The target is UPF0102 protein SAMN06296020_103104 from Clostridiaceae, or possibly one domain of it, and the binder is a nanobody. The site spans several strands, a helix and the loop that follows it.

Target sequence: MNQVTGKAGEQAALKHLIENGYQLVHRNYRCRLGEVDLIMRREKMLIFVEVKTRKSTQYGLPRESVTYAKQKKIYQIAQQYIQRYRINHLLFRFDVIEILCKNGEEQINHIENAFFFNG

Starting nanobody: QVQLVESGGGLVQPGGRLRLSCAASGFTSRPVIMQWYRQSPGTERELVAAIFVETGVTDYGDSVKGRFTISRDNAKTTVYLEMNSLKPEDTATYYCSAHDDDGEYWGRGTQVTVSS

Predicted complex (target, then binder):
Amino acid sequence: MNQVTGKAGEQAALKHLIENGYQLVHRNYRCRLGEVDLIMRREKMLIFVEVKTRKSTQYGLPRESVTYAKQKKIYQIAQQYIQRYRINHLLFRFDVIEILCKNGEEQINHIENAFFFNG
Amino acid sequence: QVQLVESGGGLVQPGGRLRLSCAASGFTSRPVIMQWYRQSPGTERELVAAIFVETGVTDYGDSVKGRFTISRDNAKTTVYLEMNSLKPEDTATYYCSAHDDDGEYWGRGTQVTVSS
Repeated sequence: MNQVTGKAGEQAALKHLIENGYQLVHRNYRCRLGEVDLIMRREKMLIFVEVKTRKSTQYGLPRESVTYAKQKKIYQIAQQYIQRYRINHLLFRFDVIEILCKNGEEQINHIENAFFFNG
Repeated sequence: QVQLVESGGGLVQPGGRLRLSCAASGFTSRPVIMQWYRQSPGTERELVAAIFVETGVTDYGDSVKGRFTISRDNAKTTVYLEMNSLKPEDTATYYCSAHDDDGEYWGRGTQVTVSS
């Protein structure tokens, strides 16, 4: 990866989320279905966050950068997480955070409700 | 072997308060979430409060919000439920649960009775 490491991007995303009133619930949650980068809480909402890092010269549309297959996986992980830990009393949402790295500078694009999955 | 032991239940007058404790042992790693549920005869168990053990994030059922507080000790092995402004409707068996990657675990329950 000719890029900022995924760990550095996740740190920047986490800092951004905390500064904007989100509380960390789970970082790098893994299960047999896959993994989710960040799980956050804000008010009555549980937020599953995908973090994407890209180079400054690349063009990319925010929502289109998360493939259908990845959206399905995150949704399935969210369903399992909610059921396993009995958190059915919260609403849930899927966000994407894009980290644009340009000559050591970071720009953060936080896309709330980045996708919905209807099977 | 995982064990959850509730304590602190009892009989109190309306408007009174109690503190429930749930001592957890036998986990190889800390559970992800610990919760209090309650159940009256003939009803389904209802969520009272939840705490994400590692981060301390909390949540509450609507009927107890503002009156009850869930917390944990520094070692994260005991979870508490502070119950204030108790009403007869809070009468129930209160159960502690814990959930990790391998399963969910329940205590035997402790009775809370609010009556004059």

Numbering is sequential along each chain rather than by an antibody scheme. Nothing here is measured: the structures are computed, and every binding outcome is inferred from them.

In the starting design, the nanobody's CDR2 lies against target strand residues Q23, L24, V25 and R41, while CDR1 and CDR3 meet target helix residues R84 and Y85 and the adjoining R86. Each candidate is made from, and compared with, the baseline, the best design so far. Mutations are always in the nanobody, and the contact partners named belong to the target.

## Candidate 1

I33Y+E104I replaces a CDR1 residue resting on target Y85 and a CDR3 residue salt-bridged to target R86. Predicted binding is far weaker, and no reliable pose emerges. Tyrosine may be too bulky at 33, and isoleucine cannot pair with arginine, but their effects cannot be separated.

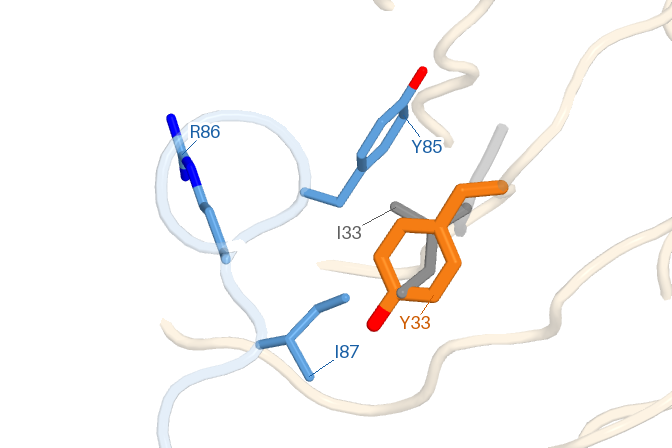
I33Y is shown near target Y85, R86 and I87, with the old side chain gray, the new one orange and target residues blue. In every panel, a dashed line is a polar contact in that particular model; a bond that most other predictions lack is treated as absent in the text.

## Candidate 2

I33L+T55D alters the same Y85 contact and a CDR2 threonine that lies against target L24 and V25, hydrogen-bonding to the L24 backbone. Predicted affinity is lower. The nanobody sits differently, with D55 salt-bridged to R41 and L33 only grazing Y85. The new charge pair apparently does not repay the lost packing.

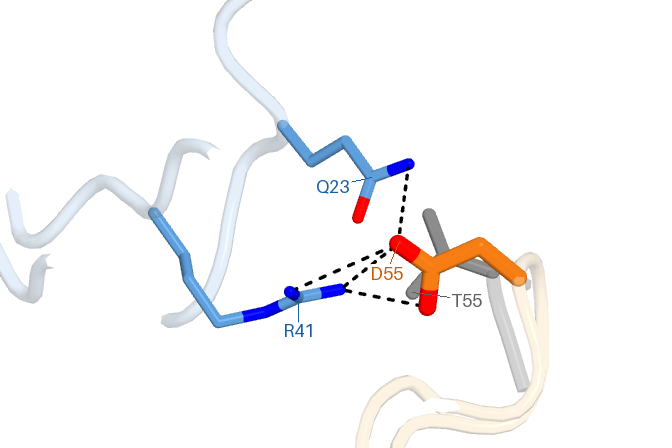
T55D is shown with target Q23 and R41, the old binder laid onto the new pose.

## Candidate 3

D101Q+D102E changes adjacent CDR3 aspartates. D101 hydrogen-bonds to target Y85 and, through its backbone, to R84, while D102 has no consistent partner. Predicted binding is stronger, and both mutations enter the baseline.

Q101 keeps the R84 bond and, in place of the Y85 bond, reaches the backbone of R30. E102 brushes R84, and nanobody F52 gains packing on Y81. Glutamine is longer than aspartate and can donate hydrogen bonds, which plausibly lets CDR3 link the helix to a strand, although E102 may also contribute.

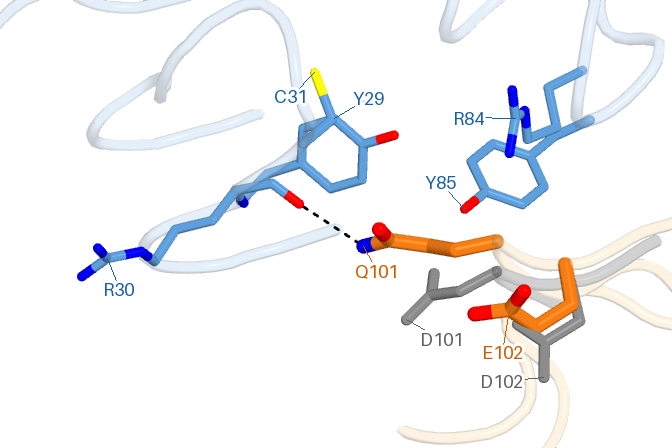
D101Q and D102E are shown with target Y29, R30, C31, R84 and Y85.

## Candidate 4

I33E+F52D puts acids at the CDR1 contact with target Y85 and at a CDR2 ring nestled against V25, Y81 and I87. Predicted affinity falls sharply, with no dependable pose. Burying carboxylates against these largely nonpolar side chains probably costs hydration without supplying a countercharge.

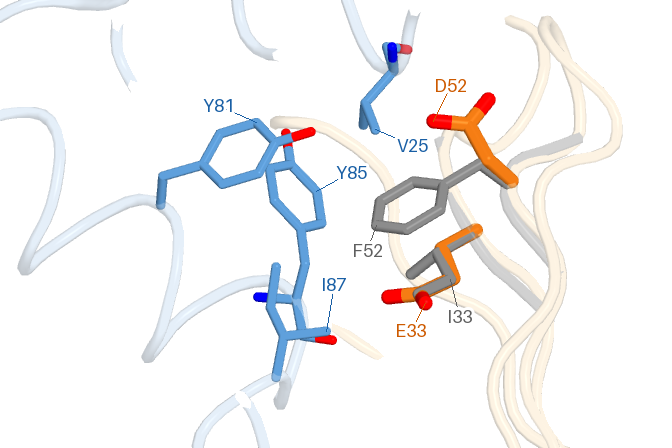
F52D and I33E are shown near target V25, Y81, Y85 and I87, the variant laid onto the earlier design's pose.

## Candidate 5

T55Y+G103S replaces the threonine on target L24 and V25, and a CDR3 glycine with no lasting contact. Predicted affinity is higher, so both mutations are carried forward.

Y55 gives up the L24 backbone bond but extends its packing across L24, V25 and H26. S103 lightly touches R84, and the backbone of nanobody E102 now bonds to that arginine. The ring may cover the strand more fully, and serine may steady a flexible loop. Neither is tested alone.

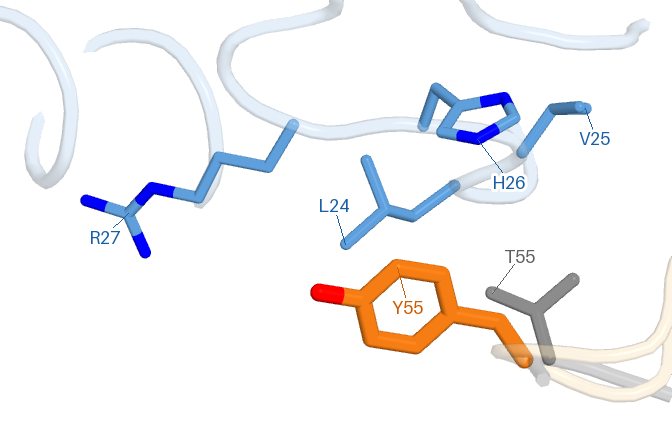
T55Y is shown with target L24, V25, H26 and R27.

## Candidate 6

V32S+T58D+E102L changes a CDR1 contact with target Y85, a CDR2 residue whose backbone bonds to R41, and the CDR3 residue newly bonded to R84. Predicted binding is much weaker, and the complex cannot be placed with confidence. Serine offers Y85 less nonpolar surface and leucine removes a charge near R84, either of which could matter, as could the acid at 58.

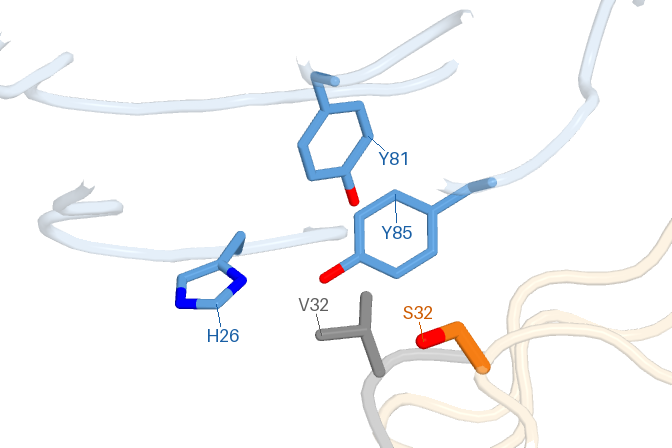
V32S is shown with target H26, Y81 and Y85.

## Candidate 7

Y55T+Q101S shortens the tyrosine on target L24, V25 and H26, and the glutamine that bonds to R30 and R84 and now also rests on C31. The result is far lower predicted affinity and no trustworthy pose. Serine is probably too short to reach R30, and the ring's packing is removed at the same time.

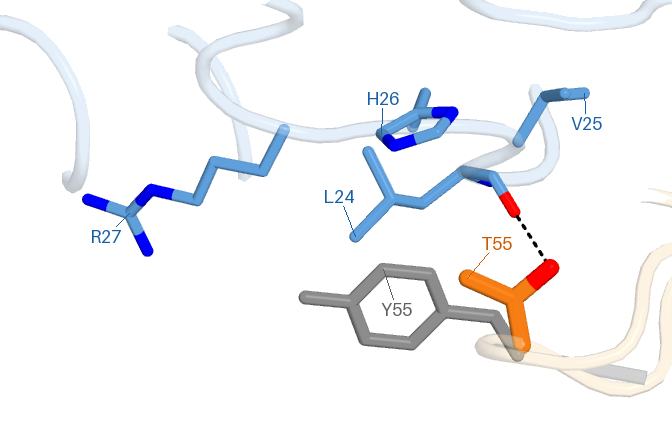
Y55T is shown with target L24, V25, H26 and R27.

## Candidate 8

Y55Q+Q101R revisits those positions, on the L24–H26 strand and between target R30 and R84, with long polar side chains. Predicted binding is far weaker, and the pose is unresolved. Glutamine lacks tyrosine's flat face, and an arginine between target arginines may be repelled.

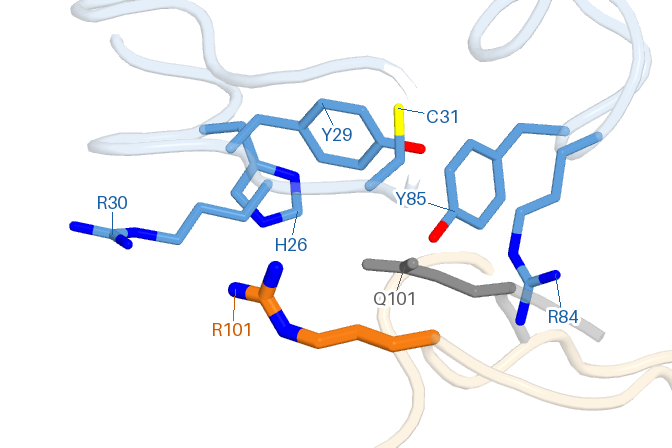
Q101R is shown with target H26, Y29, R30, C31, R84 and Y85.

## Candidate 9

V32L+Y55T+D100N enlarges the valine on target Y85, removes the ring from L24–H26, and neutralizes a CDR3 aspartate that skims R84 and Y85. Predicted affinity drops steeply, leaving no credible pose. Crowding at 32, reduced packing at 55 and lost attraction to R84 are all possible causes.

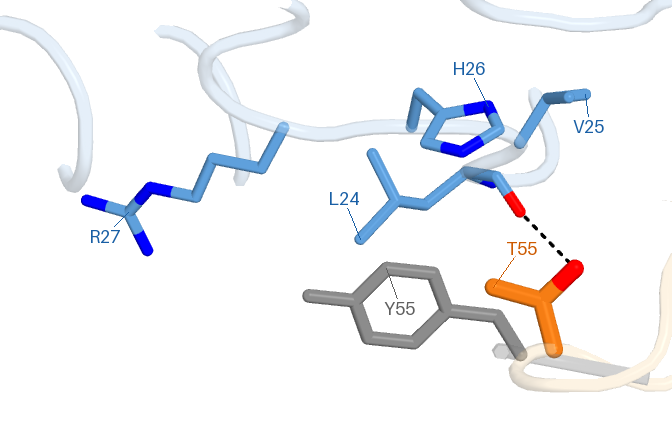
Y55T is drawn beside target L24, V25, H26 and R27.

## Candidate 10

Y55T+E102L pairs threonine at the L24–H26 contact with leucine at a position whose backbone bonds to target R84. Predicted binding is much weaker, with no reliable placement. Leucine could in principle keep a backbone bond, so any cost at 102 more likely involves charge or loop shape. Threonine at 55 supports a pose in earlier designs and is unlikely to be the whole explanation.

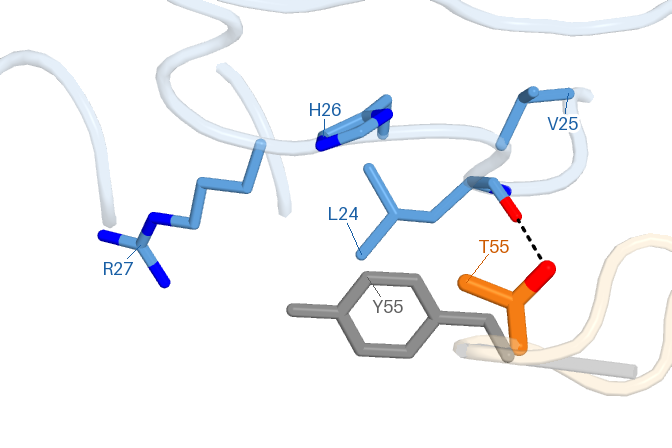
Y55T is shown against target residues L24 to R27.

## Candidate 11

I33T+Y55W puts a smaller, polar residue at the target Y85 contact and a larger ring at the L24–H26 contact. Predicted affinity is far lower, and no convincing pose is found. Threonine may cover Y85 poorly, or tryptophan may not fit the strand, so the candidate does not rule out either alone.

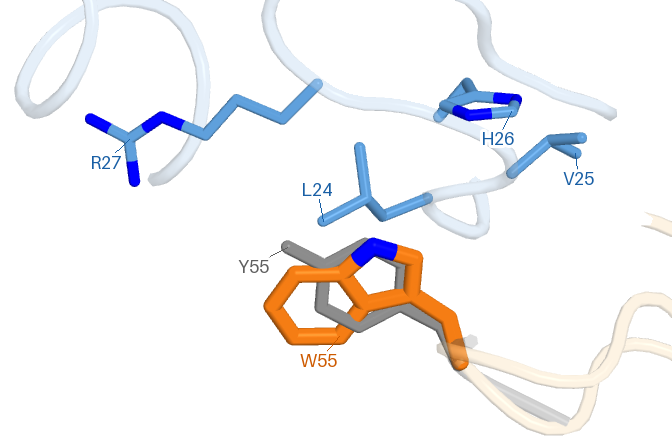
Y55W is shown with target L24, V25, H26 and R27.

## Candidate 12

Y55F+D59E+E104D makes conservative changes at the L24–H26 contact, at a CDR2 aspartate that salt-bridges to target R41 and hydrogen-bonds to H89, and at the partner of R86. Predicted binding is weaker.

F55 keeps L24 and V25 but not H26. E59 rests on L90, having lost both R41 and H89, and nanobody L47 also leaves H89. D104 switches to R84, which gains backbone bonds from D100 and S103 but loses that from E102, while Q101 gains packing on Y29. The likeliest cost is at 59, where an extra methylene seems to put the carboxylate out of register.

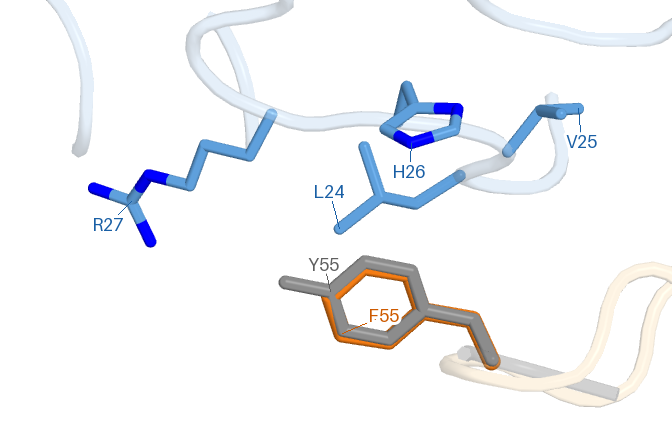
Y55F is shown with target L24, V25, H26 and R27.

## Candidate 13

Y55T+H99V replaces the ring on L24–H26 and a CDR3 histidine lying against target Y85 and R86. Predicted affinity is much lower, though a pose is retained.

T55 recovers its L24 backbone bond but misses H26. V99 contacts R84 and Y85, and nanobody W106 loses R86. D59 gains packing on H89 and D100 a backbone bond to R84, but nanobody K65 comes close to target K44. Thinner packing and this like-charge approach may explain the decline.

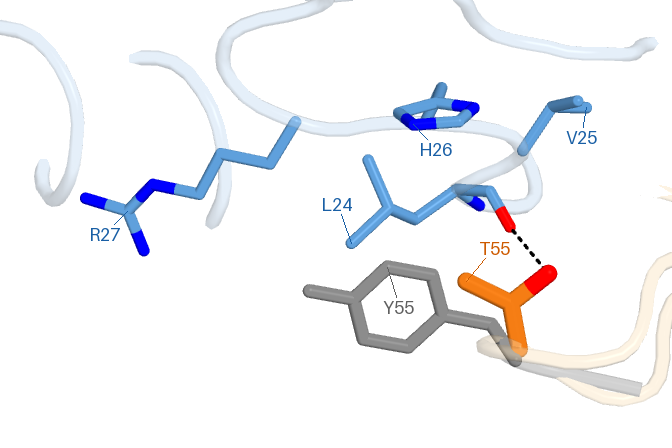
Y55T is drawn with the target strand from L24 to R27.

## Candidate 14

V32Q+V57T makes two valines polar, one in CDR1 on target Y85 and one in CDR2 on Q23, V25 and R41. Predicted binding weakens greatly, and the placement becomes uncertain. Threonine keeps valine's shape, so any harm at 57 probably comes from its hydroxyl, while glutamine at 32 changes both size and polarity.

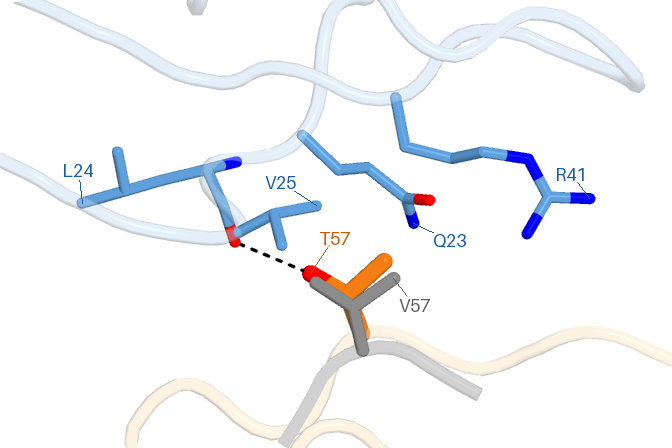
V57T is shown with target Q23, L24, V25 and R41.

## Candidate 15

T58W+D59S+S103L changes the neighboring CDR2 residues that hold target R41, with D59 also bonded to H89, and the serine at the edge of R84. Predicted affinity is far lower, with no dependable pose. Serine cannot form the R41 salt bridge, a plausible cause, though the added bulk at 58 or 103 may also interfere.

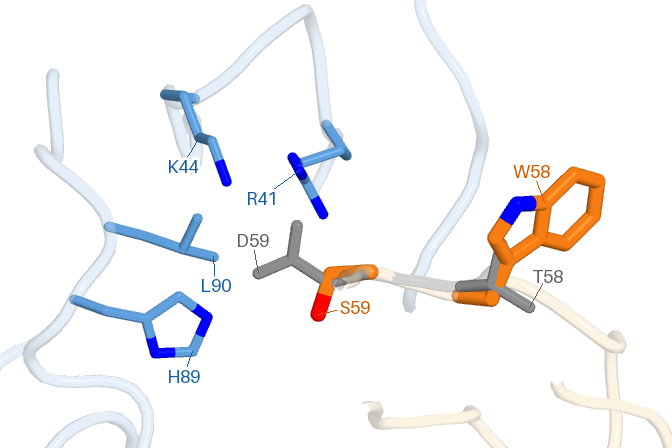
D59S and T58W are shown near target R41, K44, H89 and L90, the variant laid onto the earlier design's pose.

## Candidate 16

Y55T+Q101V+S103G alters the L24–H26 contact, the link to target R30, C31 and R84, and the light touch on R84. Predicted binding is far weaker, and no pose is well supported.

This sequence differs from candidate 3, which does have a pose, only by Q101V. That comparison supports a role for glutamine, probably because valine has neither the reach nor the side-chain amide to bond to the R30 backbone.

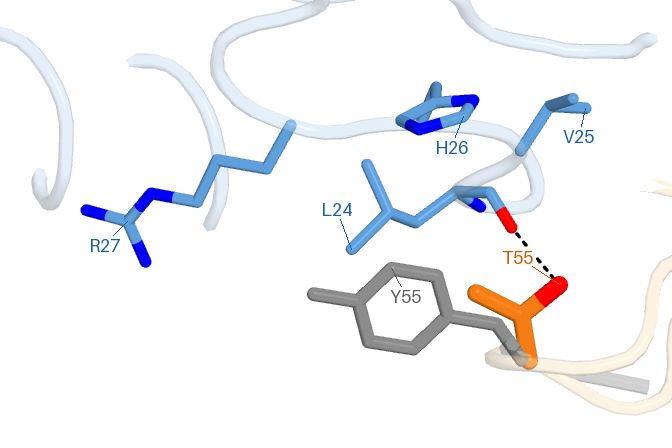
Y55T is shown alongside target L24, V25, H26 and R27.

## Candidate 17

D59Y+D100H puts rings in place of the aspartate paired with target R41 and H89 and the one skimming R84 and Y85. Predicted affinity falls a long way, and the pose is undetermined. Both mutations remove negative charge beside an arginine, which probably suits this basic surface poorly.

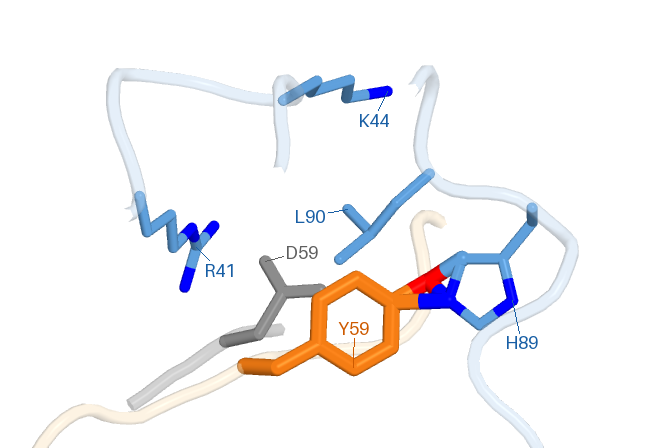
D59Y is shown with target R41, K44, H89 and L90.

## Candidate 18

I33V+F52Y+D59T trims the contact with target Y85, adds a hydroxyl to the ring on V25, Y81 and I87, and replaces the partner of R41 and H89. Much weaker binding is predicted, without a reliable pose. Loss of the R41 salt bridge fits the other candidates altered at 59, but the subtler changes at 33 and 52 cannot be cleared.

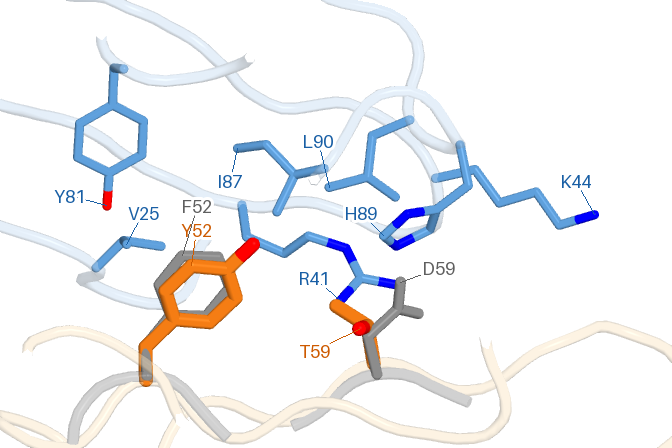
F52Y and D59T are shown with target V25, R41, K44, Y81, I87, H89 and L90.

## Candidate 19

F52W+T58Q+E104D enlarges the ring on target V25, Y81 and I87, replaces the threonine whose backbone bonds to R41, and shortens the partner of R86. Predicted binding is stronger, and all three mutations are kept.

W52 still packs against V25 and I87 and now hydrogen-bonds to Y81. D104 salt-bridges to both R84 and R86, and the backbones of D100 and S103 bond to R84. Q58 only grazes R41, and packing is lost between nanobody L47 and target H89, Y55 and H26, and H99 and R86.

The indole's combination of nonpolar surface and a hydrogen-bond donor may outweigh these losses, helped by the closer engagement of R84. E104D also appears in candidate 12, where predicted binding is weaker, so no single mutation can take the credit.

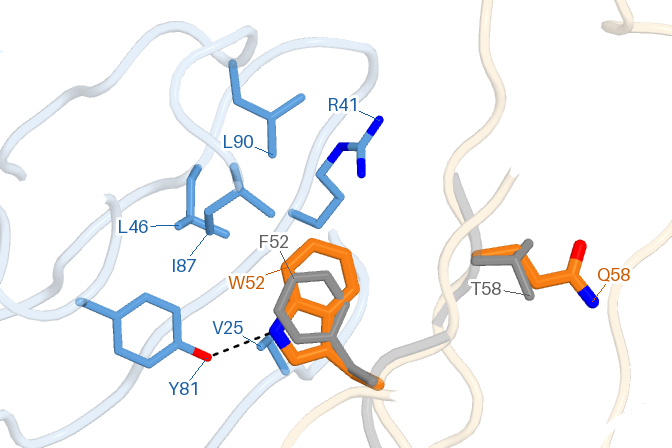
F52W and T58Q are shown with target V25, R41, L46, Y81, I87 and L90.

## The final design and what the target favors

Candidate 19 is the best design overall, carrying F52W+T55Y+T58Q+D101Q+D102E+G103S+E104D. Its predicted affinity is far higher than that of the starting design, and its interface is modelled with confidence.

Final nanobody: QVQLVESGGGLVQPGGRLRLSCAASGFTSRPVIMQWYRQSPGTERELVAAIWVEYGVQDYGDSVKGRFTISRDNAKTTVYLEMNSLKPEDTATYYCSAHDQESDYWGRGTQVTVSS

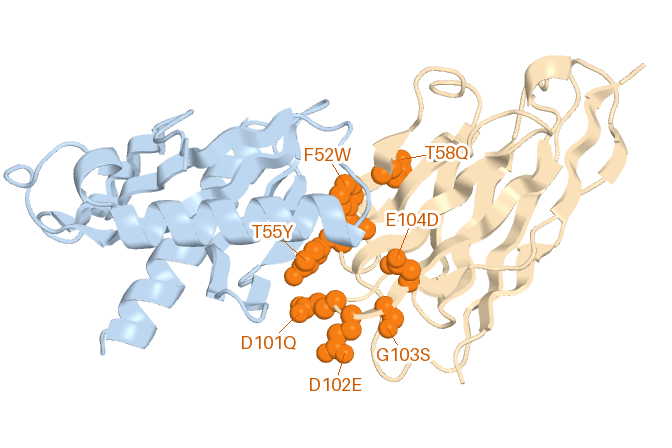
The whole final complex is shown with the target pale blue, the binder pale orange and side chains that differ from the start as orange spheres.

The predictions favor nonpolar packing flanked by well-placed acids, although most positions are tested only in combination. Against target L24, V25, Y81 and I87, they favor aromatic side chains in CDR2, with tryptophan at 52, tyrosine at 55 and valine nearby at 57. Target Y85 is covered by nanobody V32, I33 and H99, and its backbone bonds to Q35. Every candidate altering 32, 33 or 99 has lower predicted affinity.

For the target's basic residues, the predictions favor aspartate at 59 facing R41 and H89, and an acidic CDR3 whose backbone surrounds R84 while D104 pairs with R84 and R86. Framework D62 adds a salt bridge to target K44. At 101 they favor glutamine, which reaches the R30 backbone.

They disfavor charged or polar replacements at the nonpolar contacts, short or positive side chains at 101, and loss of the acids near the target's arginines. At 59, even glutamate loses the modelled R41 salt bridge, which suggests that an acid's length matters as well as its charge.